Scientist: How does an antibody grip helices that mix small hydrophobic patches with many charged side chains? Our target is the phage XkdN-like tail assembly chaperone, TAC.

Target: MSKTEIIGQATPEQIQEWKGKNGGVIFKITVTDKEEKKHVCYLRKPRRKDISAASVAARVDQLKFNETLMRQCWLGGDPEIRTDDDLFLAASGQVADIVEVAEAELEKL

Starting Fv: VH: QITLKESGPTLVKPTQTLTLTCTFSGFSLSTSVVTPSWIRQPPGKALEWLASIKRSDGKSYNPSLKSRLTVTKDTSKNQVVLTMTNMDPVDTATYYCARGTFDMILYWGQGTLVTVSS VL: DIQMTQSPSSLSTSVGDRVTITCRASQDIDDHLAWYQQKPGKAPKLLIYDATDLLSGVASRFSGSGSGTDFTFTISSLQPEDVATYFCQQEDTRLLTFGQGTKLEIK

Here is the predicted structure of the unmutated complex.
């Protein structure tokens, strides 16, 4: 079955391994480039300390928040999402959404 | 360089409504995940948190003051606005705009002294 | 609401002395506690976050310890420029509460 190829897609076995090591929840970021190709990466749930480190990094350059968070929580996928300017900026909304989910869970505790 | 600047009246009469504006530079309220807050400090007294507003427009208020407070944002102007009704002389304080995450308030404005007197 | 009790309310000591300030939370707040320095006429400055993490650029003589309900802020060797008021601050469930402050002076 031919489907649009997804760059950075993990195997089902890798995804299950990551979930097992990270409390059952991981996040997938998907971005689409100018050629309509999809790029994906996988992050573990940010911890309070990951968000704090990203906030400190953002003191110098606001773009450092997303870079630091993605580096700290990175499980795998297409590394160009972190290094290609267009893919990196395209991912920023999903990074913000992941942080908001993590913050909401931390507030319950 | 990130900066926060409070603007608004410095003298308010009892019963009037205070409106303060914080203008942010060096980052965008529409894309930043950090949370703007309003915090006040009466002369010689402790800091008191008033309100916060998230990127998602989620709002939090000090429960003891909630009925008097409204916080809003205008992302096109990169501004956050605090409204506090029914001012009283005990509300005389320096009002700070701030931003941070969790217990990390990394940026504070210089503050504006608001005096409430007849 | 979580109440923060900070002590002492004021402290006068000598250059080079070790300074200890404590904050007690009315309930368990894990390590969600920050320490601020405030000089007269100025906004507070964050020194320590998450109870023990020193913000980069802050002098190594400052440290924090504790978790749960009891927290300690330490200046290992007081310097003249450390004269200020120090506040603890907790964050829980999007609510922020500050300690009453400790005014630190040099004899």
């Amino acid at each position: 079955m031919s489907k649009t190829e997804i760059i950075g897609q993990a195997t089902p076995e890798q995804i299950q391994e990551w979930k097992g090591k990270n409390g059952g929840v991981i996040f997938k970021i998907t971005v689409t480039d100018k050629e309509e190709k999809k790029h994906v990466c996988y992050l573990r749930k940010p911890r309070r300390k990951d968000i704090s480190a990203a906030s400190v990094a953002a003191r110098v350059d606001q773009l450092k928040f997303n870079e630091t968070l993605m580096r700290q929580c990175w499980l795998g996928g297409d590394p160009e999402i972190r290094t290609d300017d267009d893919l990196f900026l395209a991912a920023s909304g999903q990074v913000a959404d992941i942080v908001e989910v993590a913050e909401a869970e931390l507030e319950k505790l | 360089q990130i900066t926060l600047k409070e603007s608004g009246p410095t003298l308010v009469k009892p019963t009037q409504t205070l409106t303060l504006t914080c203008t942010f530079s060096g980052f965008s309220l529409s894309t930043s995940v950090v949370t703007p807050s309003w915090i006040r400090q009466p002369p010689g007294k402790a800091l008191e948190w008033l309100a916060s507003i998230k990127r998602s427009d989620g709002k939090s208020y000090n429960p003891s003051l909630k009925s008097r407070l409204t916080v809003t944002k205008d992302t096109s102007k990169n501004q956050v606005v605090l409204t506090m009704t029914n001012m009283d002389p005990v509300d005389t304080a320096t009002y700070y705009c701030a931003r941070g995450t969790f217990d990390m308030i990394l940026y504070w404005g210089q503050g504006t002294l608001v005096t409430v007197s007849s | 609401d979580i109440q923060m009790t900070q002590s002492p309310s004021s402290l006068s000591t000598s250059v080079g002395d070790r300074v200890t300030i404590t904050c007690r939370a009315s309930q368990d707040i894990d390590d969600h506690l920050a320490w601020y320095q405030q000089k007269p006429g100025k906004a507070p400055k964050l020194l320590i976050y998450d109870a023990t993490d020193l913000l980069s650029g802050v002098a190594s003589r400052f440290s924090g310890s504790g978790s749960g309900t009891d927290f300690t802020f330490t200046i290992s060797s007081l310097q003249p420029e450390d004269v200020a008021t120090y506040f603890c601050q907790q964050e829980d469930t999007r609510l922020l509460t500050f300690g009453q402050g400790t005014k630190l002076e040099i004899k």

Colleague: It has to cover those patches while accommodating the charges. Every structure and binding effect here is computed, not measured. H: and L: mark heavy- and light-chain residues, unprefixed residues are the target's, and numbering is sequential along each chain. The parent is the best design so far.

Scientist: H:L106 rests against S55 and R59. Does H:L106→T improve binding?

Colleague: Yes, predicted binding rises greatly, making this the parent. Threonine keeps both contacts, and its backbone hydrogen-bonds to R59. Neighboring contacts shift, so the smaller side chain may let CDR-H3 settle better.

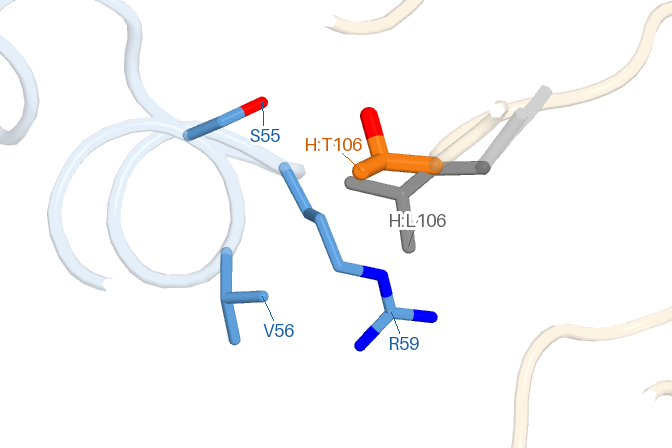
H:L106→T near S55, V56 and R59, with the old side chain gray, the new orange and target residues blue. Dashes in these pictures mark polar contacts in a single prediction; the discussion ignores those that don't recur across predictions.

Scientist: H:M104 lies against S52, and L:E91 grazes R48. Are H:M104→L and L:E91→M together harmful or helpful?

Colleague: Helpful, by prediction, and both carry forward. Leucine only brushes S52, methionine's backbone hydrogen-bonds to R48, and H:T106 gains a hydrogen bond to S55. Those bonds may explain it, but neither mutation is isolated.

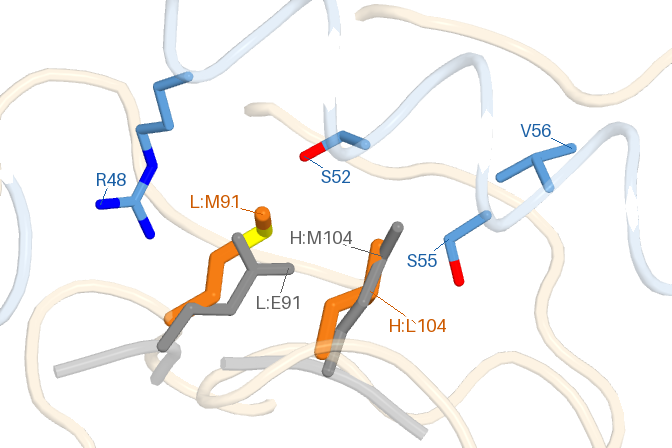
H:M104→L and L:E91→M with R48, S52, S55 and V56.

Scientist: H:T106 now bonds to S55 and touches V56 and R59. How is binding affected by H:T106→Q?

Colleague: Negatively, in the model, so threonine stays. Glutamine bonds to the backbone of S55 instead and loses V56. It is probably too long to fit as closely.

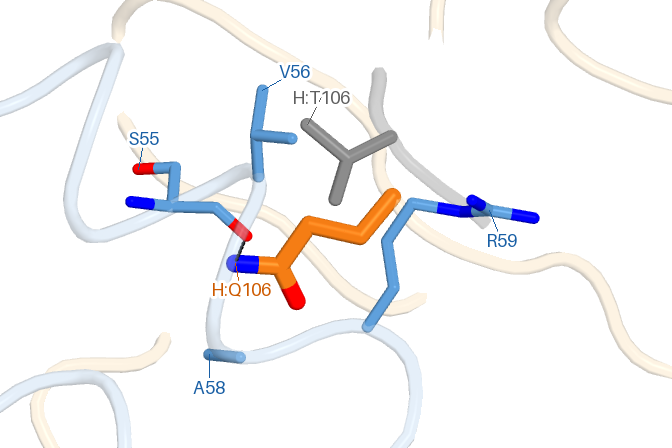
H:T106→Q with S55, V56, A58 and R59.

Scientist: L:R94 salt-bridges E107, touches L109 and shares a backbone hydrogen bond with K108. Does L:R94→L strengthen binding?

Colleague: No, predicted binding stays about the same, and the parent stands. Leucine still touches E107 and keeps the backbone bond, suggesting the salt bridge adds little.

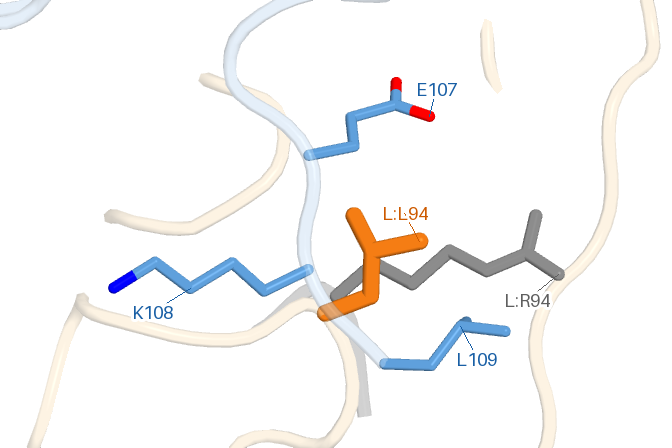
L:R94→L with E107, K108 and L109.

Scientist: Framework residue L:Y49 covers S52, A53 and V56. Is L:Y49→I harmful or helpful?

Colleague: Neither; it is modelled as roughly neutral and isn't kept. Isoleucine reaches only V56, and the salt bridge from L:D53 to K49 disappears. Those lost contacts seem dispensable.

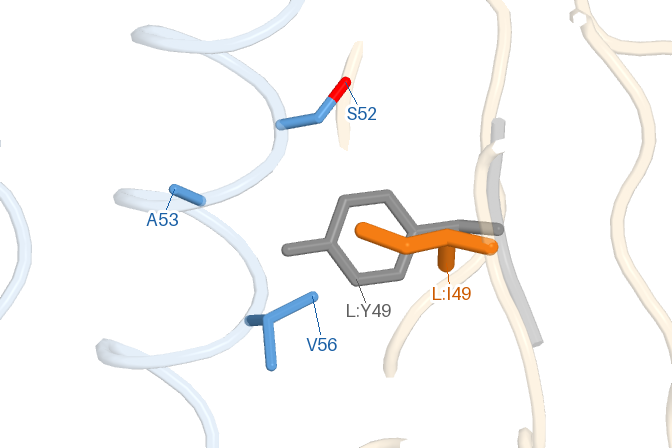
L:Y49→I with S52, A53 and V56.

Scientist: Back to L:R94, beside E107, K108 and L109. How does L:R94→Y affect binding?

Colleague: It doesn't, really, in the prediction, so arginine remains. Tyrosine merely leans on E107, again suggesting a tolerant position.

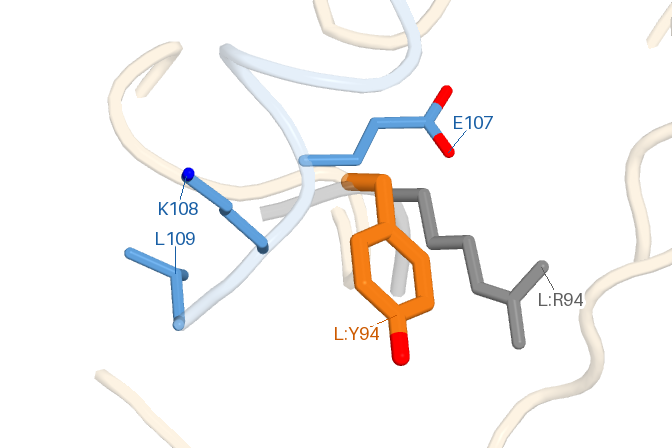
L:R94→Y with E107, K108 and L109.

Scientist: H:R99 hydrogen-bonds to Q62 and the backbone of A58, while L:L95 skims L109. Do H:R99→K and L:L95→I improve binding?

Colleague: No, expected binding is much the same, and neither is kept. Lysine makes both hydrogen bonds, so either donor apparently serves. Isoleucine has no lasting target contact.

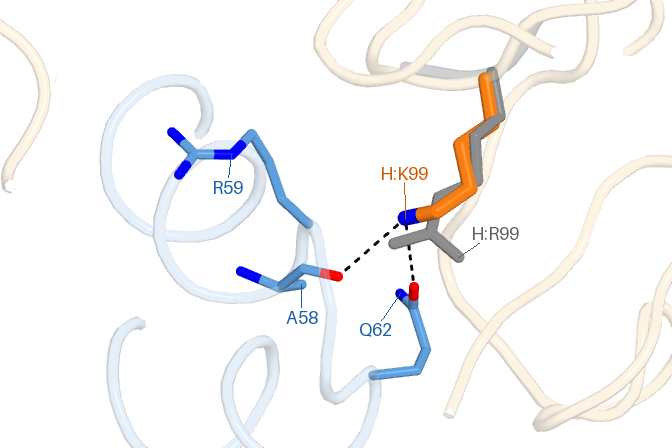
H:R99→K with A58, R59 and Q62.

Scientist: H:V33 sits on F65, A96 and V99, and L:D53 pairs with K49. Do H:V33→P and L:D53→N hurt or help?

Colleague: Neither, by prediction, so the parent is unchanged. Proline, also compact and nonpolar, covers the same patch. Asparagine gives up the salt bridge, seemingly at little cost.

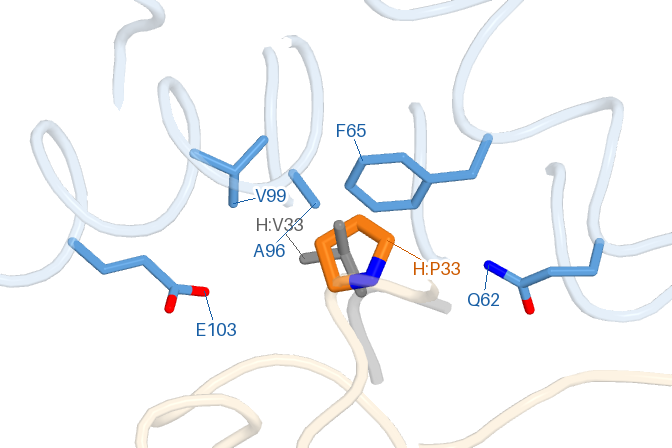
H:V33→P with Q62, F65, A96, V99 and E103.

Scientist: H:T101 touches I51. What does H:T101→I do to binding?

Colleague: It weakens predicted binding and is dropped. Isoleucine adds contacts with S55 and F65, but H:T106 loses its hydrogen bond to S55. Extra packing may come at that bond's expense.

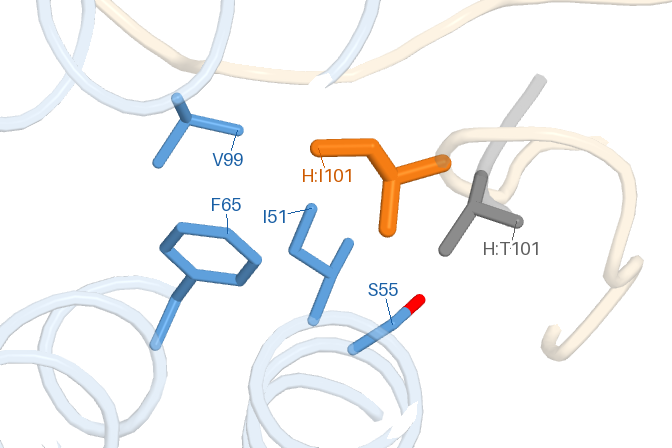
H:T101→I with I51, S55, F65 and V99.

Scientist: H:Y107 only just reaches R59. Does H:Y107→P make it bind better?

Colleague: No, it is predicted to bind far worse, so tyrosine stays. Proline contacts R59, but H:T106 loses its hold on S55 and V56. Proline's constrained backbone probably displaces its neighbor.

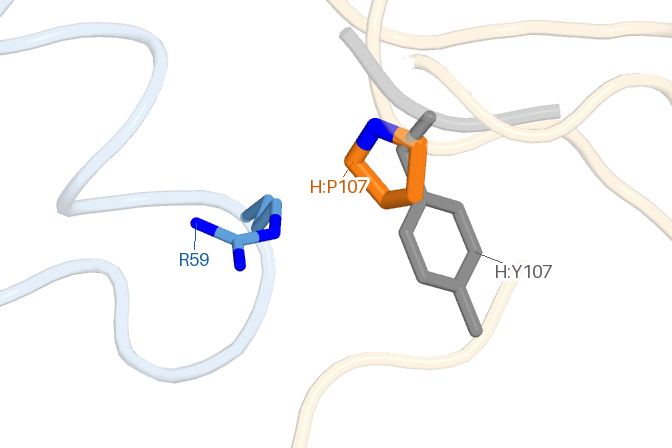
H:Y107→P with R59.

Scientist: Take that tyrosine by R59 again, plus L:Y49 over S52, A53 and V56. Are H:Y107→F and L:Y49→F harmful or helpful?

Colleague: Roughly neutral in the model, and not adopted. The rings meet the same residues, so neither hydroxyl appears important.

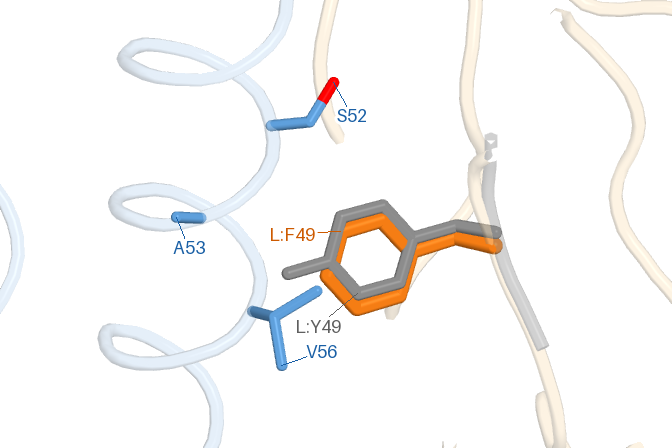
L:Y49→F with S52, A53 and V56.

Scientist: H:S32 touches Q62, and H:V33 covers F65, A96 and V99. How is binding affected by H:S32→E with H:V33→L?

Colleague: Negatively, as computed, so both are discarded. Glutamate still touches Q62, while leucine trades A96 for E100. Leucine may be too bulky or the new charge unwelcome; the pair can't separate these.

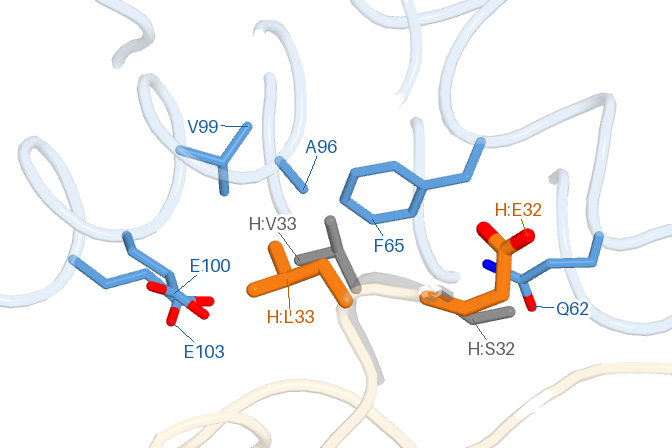
H:S32→E and H:V33→L with Q62, F65, A96, V99 and E100.

Scientist: H:S30 has no persistent target contact, and L:D50 salt-bridges K49. Do H:S30→A and L:D50→T improve binding?

Colleague: Yes, predicted binding goes up, and this becomes the parent. Alanine remains out of contact, threonine touches K49 without the charge pairing, and H:L104 settles against S52. These contacts don't clearly explain the gain or show which mutation is responsible.

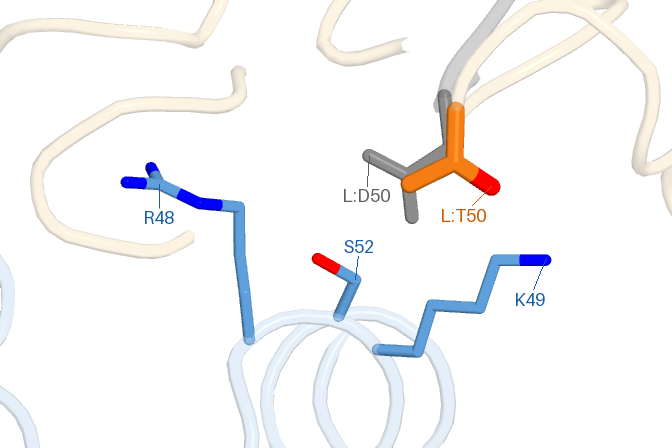
L:D50→T with R48, K49 and S52.

Scientist: H:T101 rests on I51, and H:D103 salt-bridges R48. Are H:T101→V and H:D103→M harmful or helpful?

Colleague: Harmful, the model says, and neither is kept. Valine adds S55 and F65, methionine scarcely reaches R48, and H:T106 again loses its S55 bond. Either that loss or the missing salt bridge could be the cause.

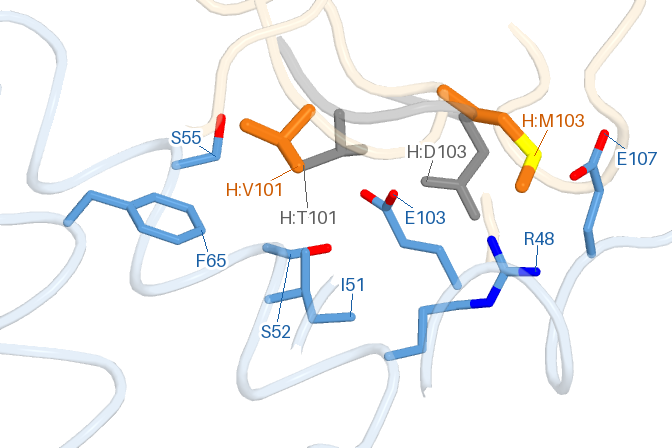
H:T101→V and H:D103→M with R48, I51, S55 and F65.

Scientist: L:M91 bonds to R48 through its own backbone, and L:R94 now just brushes E107. How do L:M91→L and L:R94→A affect binding?

Colleague: Very negatively, by prediction, so the parent stands. Leucine keeps the backbone bond, and alanine contacts E107 and K108, but S55 now hydrogen-bonds to H:T101 instead of H:T106. Earlier tolerance at L:R94 casts suspicion on the leucine, without proving it responsible.

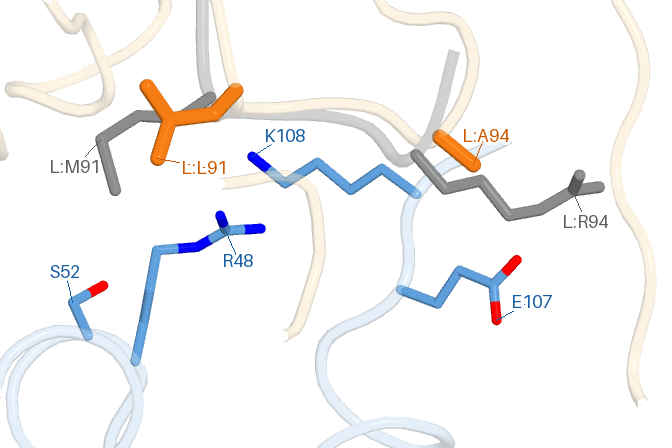
L:M91→L and L:R94→A with R48, S52, E107 and K108.

Scientist: H:T106 engages S55, V56 and R59, and L:T50 touches K49. Do H:T106→L and L:T50→D make binding stronger?

Colleague: No, predicted binding is far worse, and both are rejected. Aspartate restores the K49 salt bridge, while leucine keeps the packing but loses the hydrogen bonds to S55 and R59. That fits a preference for threonine at H:106, though both reversions may contribute.

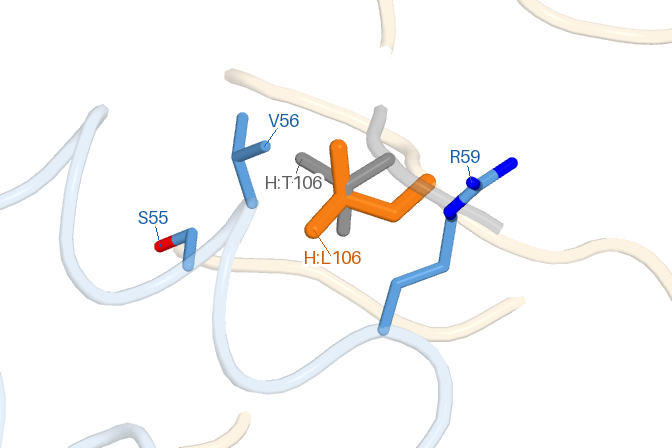
H:T106→L with S55, V56 and R59.

Scientist: Which design comes out best overall?

Colleague: The one carrying H:S30→A, H:M104→L, H:L106→T, L:D50→T and L:E91→M. It is predicted to bind far better than the start, with a confidently modelled interface.

Final Fv: VH: QITLKESGPTLVKPTQTLTLTCTFSGFSLATSVVTPSWIRQPPGKALEWLASIKRSDGKSYNPSLKSRLTVTKDTSKNQVVLTMTNMDPVDTATYYCARGTFDLITYWGQGTLVTVSS VL: DIQMTQSPSSLSTSVGDRVTITCRASQDIDDHLAWYQQKPGKAPKLLIYTATDLLSGVASRFSGSGSGTDFTFTISSLQPEDVATYFCQQMDTRLLTFGQGTKLEIK

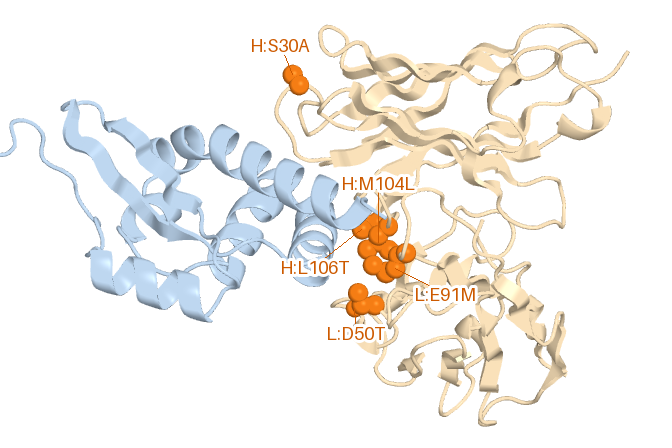
The final complex, with the target pale blue, the binder pale orange and mutated side chains as orange spheres.

Scientist: So what does this target want from a binder?

Colleague: The predictions most clearly favor small, polar threonine at H:106, against S55, V56 and R59. Around it, they favor keeping threonine at H:101, aspartate at H:103 and methionine at L:91 by R48, leucine at H:104 by S52, and uncharged threonine at L:50 by K49, although the last four rest on paired mutations. A compact nonpolar residue at H:33 suits the F65, A96 and V99 patch, and a long hydrogen-bond donor at H:99 suits A58 and Q62. L:49 and L:94 accept some variety.

The predictions disfavor longer side chains at H:106, hydrophobic replacements at H:101 and proline at H:107. Several salt bridges look expendable, and added packing doesn't pay in these models when it disturbs the fit of H:T106 against S55.